Interviewer: A lone tryptophan, on a strand among charged helices, marks this site on a GGDEF domain-containing protein from Oscillospiraceae.

The target is: MKSWLHEKAQNAAPDDTAMVLRTDMGGLKAINDTFGHAEGDYGIRTVSNVVQSITSNDEICVRTGGDEFCLIGIGKYADDEPQRRTERFLKTLEAVGRSPDKPYEITASIGWASAPYSENVVSELLKTADERMYENKLMRKKNRI

The starting antibody Fv is: VH: QVQLQESGPGLVKPSETLSLTCTVSGFSIKYQQWHWVRQAPGKGLEWLGVIMYGGLTGYNTPFTSRLTISVDTSKNQFSLKLSSVTAADTAVYYCARVYNSAIDHWGQGTLVTVSS VL: EIVLTQSPDFQSVTPKEKVTITCRASQSVSFHLHWYQQKPDQSPKLLIKHISTLQSGIPSRFSGSGSGTDFTLTINSLEAEDAATYYCQQGRRMPLTFGQGTKLEIK

Designer: Every structure and binding effect here is computed, not measured. H: and L: mark the antibody's heavy and light chains, and target residues, like that tryptophan, W112, have no prefix. Numbering is sequential along each chain.

Interviewer: H:M52 in CDR-H2 rests against M139. Assess whether H:M52→L damages binding.

Designer: It does; predicted binding suffers badly. No reliable pose emerges, but branched leucine may lack methionine's flexible reach.

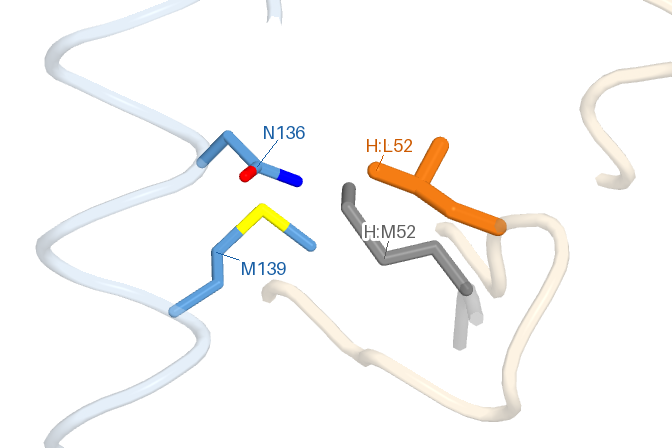
H:M52→L is shown near N136 and M139, with the old side chain gray, the new one orange and target residues blue. These views use one predicted model apiece and draw its polar contacts as dashes; some don't hold up in repeat predictions, and the text doesn't count them.

Interviewer: Could H:M52→S, at that same M139 contact, cost the binder some grip?

Designer: Yes, the modelled grip loosens greatly, leaving the pose uncertain. Serine is short and polar, so both replacements suggest a need for a long, pliable hydrophobic side chain.

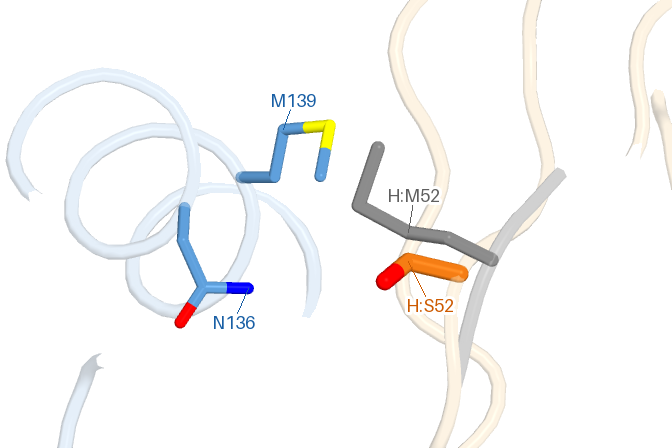
H:M52→S is shown with N136 and M139.

Interviewer: L:F31 in CDR-L1 lies against A115 and L125. What is your verdict on L:F31→Y?

Designer: Unfavourable; predicted binding falls steeply. Without a trustworthy complex, I can only infer that the added hydroxyl suits this nonpolar patch poorly.

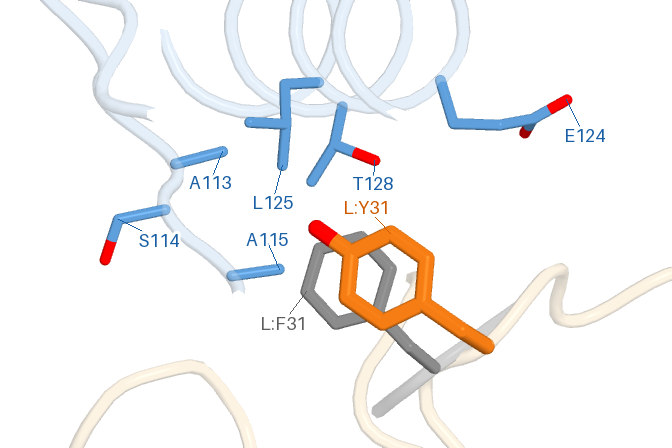
L:F31→Y is shown with A115, E124, L125 and T128.

Interviewer: With L:F31→L at that patch, does the design bind more tightly than the parent sequence?

Designer: No, it is predicted to bind far less tightly, with no dependable placement. Leucine is hydrophobic but probably cannot replace the ring's broad face.

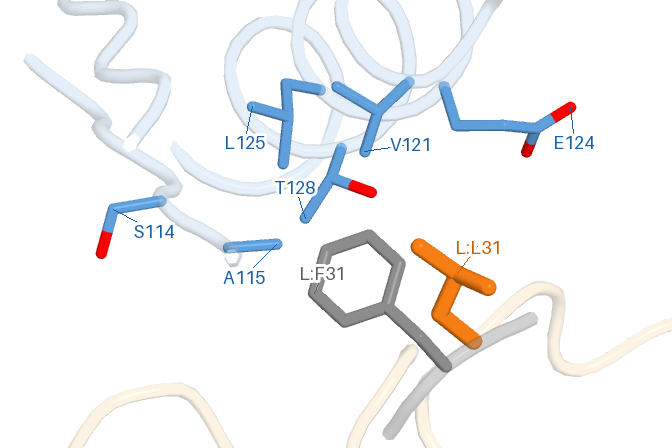
L:F31→L is shown with A115, V121 and L125.

Interviewer: L:R92 in CDR-L3 forms a salt bridge with E131 but sits near positively charged K127. Is L:R92→Q likely to hurt the interaction?

Designer: Yes, it is expected to hurt severely. The new contacts are unresolved, though losing the salt bridge may outweigh any relief from repulsion.

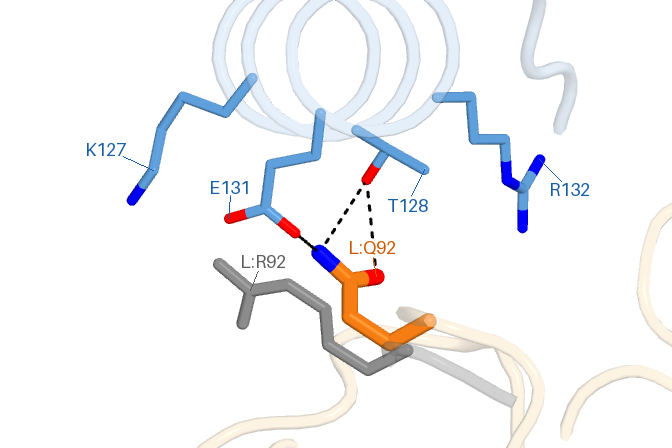
L:R92→Q is shown with K127, T128, E131 and R132.

Interviewer: L:M94, also in CDR-L3, grazes E135 and M139. Does L:M94→K improve binding?

Designer: No, computed binding is much worse, and no convincing pose appears. Those faint contacts don't explain it; perhaps lysine's charge is costly to bury, even near E135.

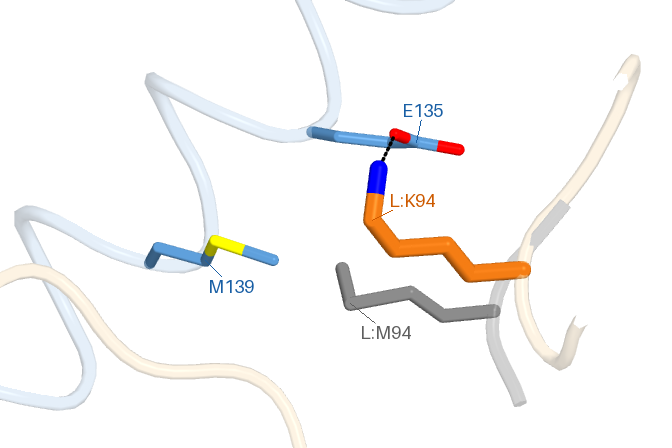
L:M94→K is shown with E135 and M139.

Interviewer: H:Y31 in CDR-H1 leans on E87 and L90, and its backbone hydrogen-bonds to Q83. Assess whether H:Y31→D damages binding.

Designer: It does; predicted binding suffers heavily, and the arrangement is uncertain. Aspartate probably gives up the ring's packing while repelling E87.

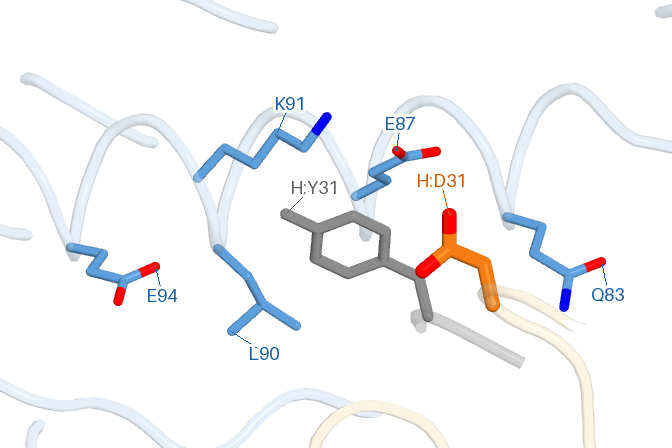
H:Y31→D is shown with Q83, E87, L90 and K91.

Interviewer: H:N100 in CDR-H3 sits against W112 and hydrogen-bonds to R132 and the S114 backbone. Could H:N100→M cost some grip?

Designer: Yes, the computed grip loosens sharply. No pose is credible, but methionine lacks the amide that makes those bonds, which is the likely cause.

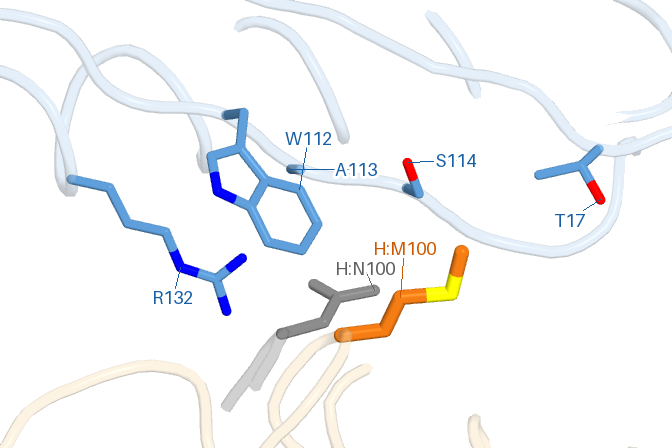
H:N100→M is shown with W112, S114 and R132.

Interviewer: L:H32 in CDR-L1 presses on T128 and hydrogen-bonds to it and to R132. What verdict would you give L:H32→S?

Designer: Favourable; predicted binding goes up, and this design replaces the starting one as the parent sequence. Serine only brushes R132, and H:Q32 loses a hydrogen bond to E87, but L:F31 now meets T128. A smaller residue may let that neighbouring ring settle in.

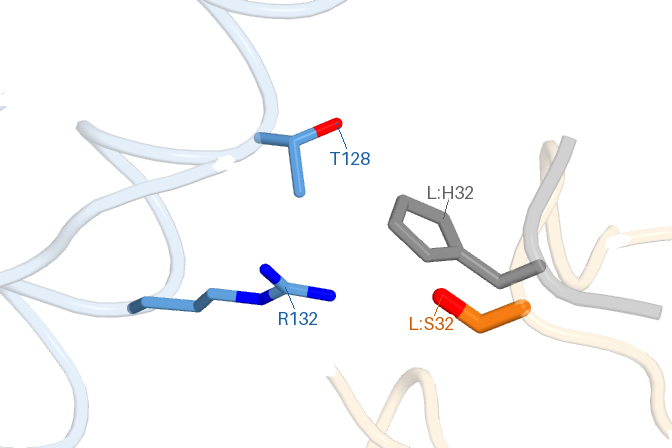
L:H32→S is shown with T128 and R132.

Interviewer: Given that light touch on R132, does the L:S32→N design bind more tightly than the parent sequence?

Designer: Yes, more tightly in the prediction, so the edit is kept. Asparagine hydrogen-bonds to R132 and H:Q32 regains its bond to E87, although hydrogen bonds from H:Y53 to E94 and from H:T57 to N143 disappear. The amide plausibly reaches R132 without histidine's bulk.

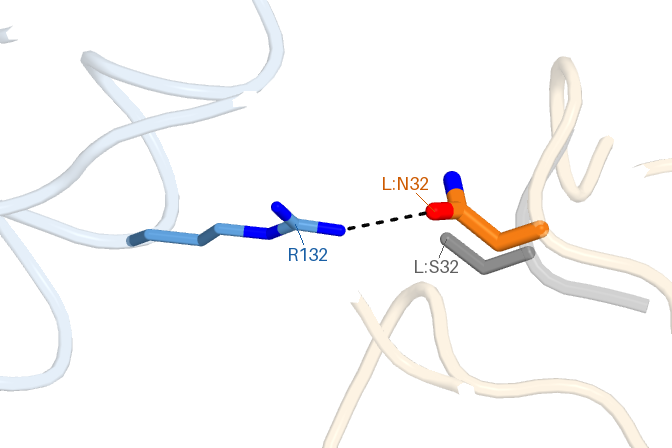
L:S32→N is shown with R132.

Interviewer: H:G55 in CDR-H2 scarcely reaches N143. Is H:G55→S likely to hurt the interaction?

Designer: No, it is expected to help, and it joins the parent sequence. Serine also just skims N143, but H:Y31 gains packing against K91, and H:Y53 against T86 and I110, while H:Q32 again loses its E87 bond. The benefit looks indirect: replacing flexible glycine may steady or reshape the loop.

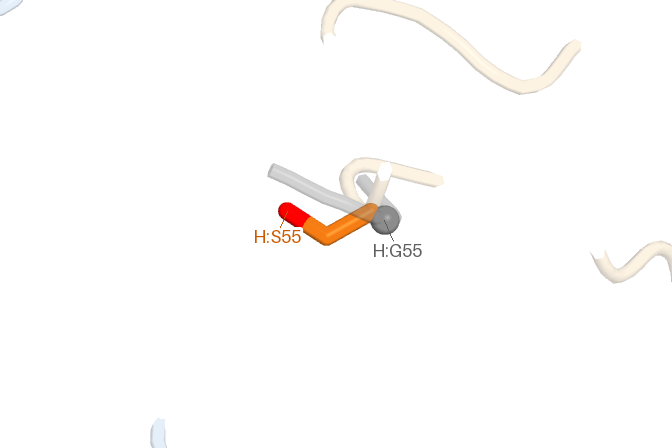
H:G55→S is shown with no target residue close enough to draw.

Interviewer: L:F31 now lies against E124, L125 and T128. Does L:F31→L improve binding in this setting?

Designer: No, it makes predicted binding worse, so phenylalanine stays. Leucine makes only glancing contact with A115 and V121, apparently too small to cover the helix as the ring does.

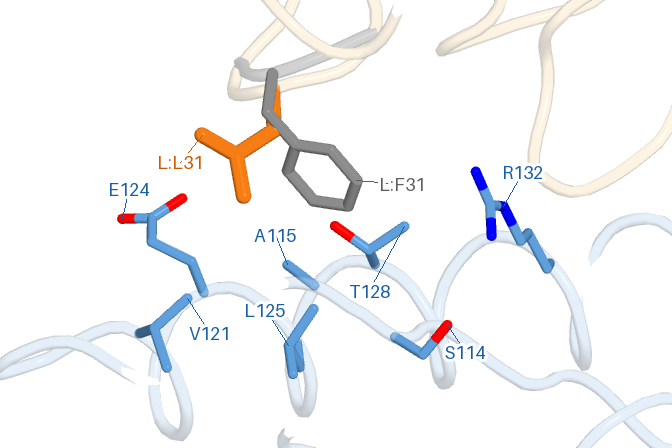
L:F31→L is shown with A115, V121, E124, L125 and T128.

Interviewer: H:L56 in CDR-H2 nestles against M139 and R140. Assess whether H:L56→H damages binding.

Designer: It does; modelled binding suffers, and leucine stays. Histidine keeps both partners, H:Y53 gains contact with N136, and the H:S55 backbone bonds to N143, while L:F31 leaves E124. These changes don't clearly explain the decline, though a polar ring may suit M139 less well.

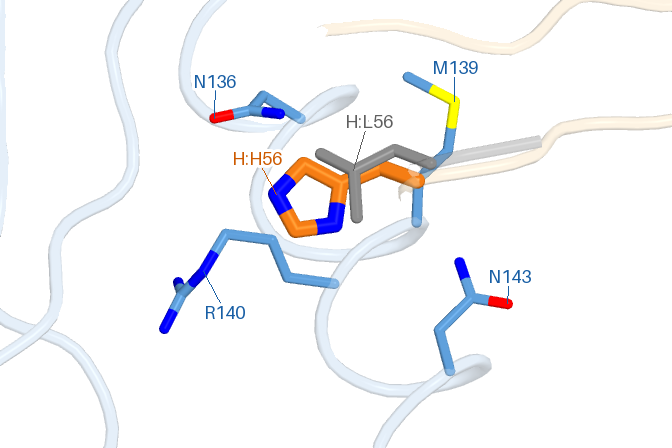
H:L56→H is shown with N136, M139, R140 and N143.

Interviewer: H:G58 in the same loop hardly contacts M139. Could H:G58→A cost some grip?

Designer: No, the predicted grip stays about as before. The new methyl rests on M139, seemingly adding too little to matter, and the edit is not carried forward.

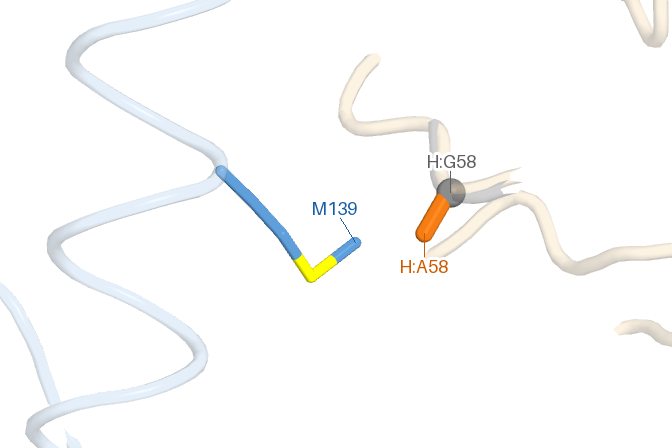
H:G58→A is shown with M139.

Interviewer: H:S55 only skims N143. What is your verdict on H:S55→D?

Designer: Neutral; computed binding is roughly flat, so serine stays. Aspartate touches N143 just as lightly, which fits the idea that this position acts through loop shape.

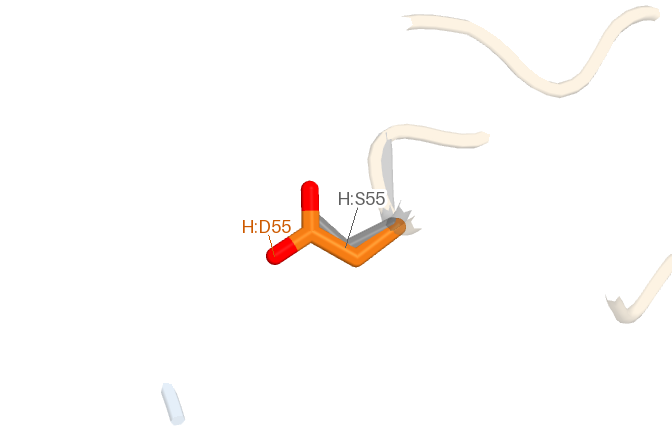
H:S55→D is shown with no target residue close enough to draw.

Interviewer: Which design is best overall?

Designer: The one carrying L:H32→N and H:G55→S: VH: QVQLQESGPGLVKPSETLSLTCTVSGFSIKYQQWHWVRQAPGKGLEWLGVIMYGSLTGYNTPFTSRLTISVDTSKNQFSLKLSSVTAADTAVYYCARVYNSAIDHWGQGTLVTVSS VL: EIVLTQSPDFQSVTPKEKVTITCRASQSVSFNLHWYQQKPDQSPKLLIKHISTLQSGIPSRFSGSGSGTDFTLTINSLEAEDAATYYCQQGRRMPLTFGQGTKLEIK

It is predicted to bind far better than the starting design, with a confidently modelled interface.

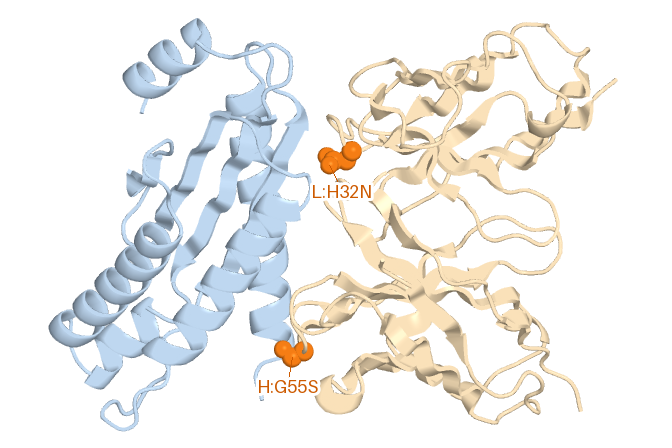
The whole final complex is shown with the target pale blue, the binder pale orange and side chains that differ from the start as orange spheres.

Interviewer: What does this target want from a binder?

Designer: The predictions favor compact amides around R132: L:N32 bonds to it, as does H:N100, which also engages W112 and S114. They favor phenylalanine at L:31 against L125 and T128, tyrosine at H:31 against E87 and L90, and hydrophobic H:M52 and H:L56 around M139. They also prefer arginine at L:92 for E131, methionine at L:94 beside E135, and serine or aspartate over glycine at H:55.

The modelled interface includes further salt bridges from H:K30 to E94, L:K49 to D79 and L:R93 to E131, plus ring packing by H:Y53 on L90 and H:Y99 on W112, though no edit tests these.

The predictions argue against replacing those methionines with the residues tried, shrinking or hydroxylating L:F31, putting histidine at L:32 or H:56, neutralizing L:R92, making H:31 acidic, or trading the H:N100 amide for a hydrophobic side chain.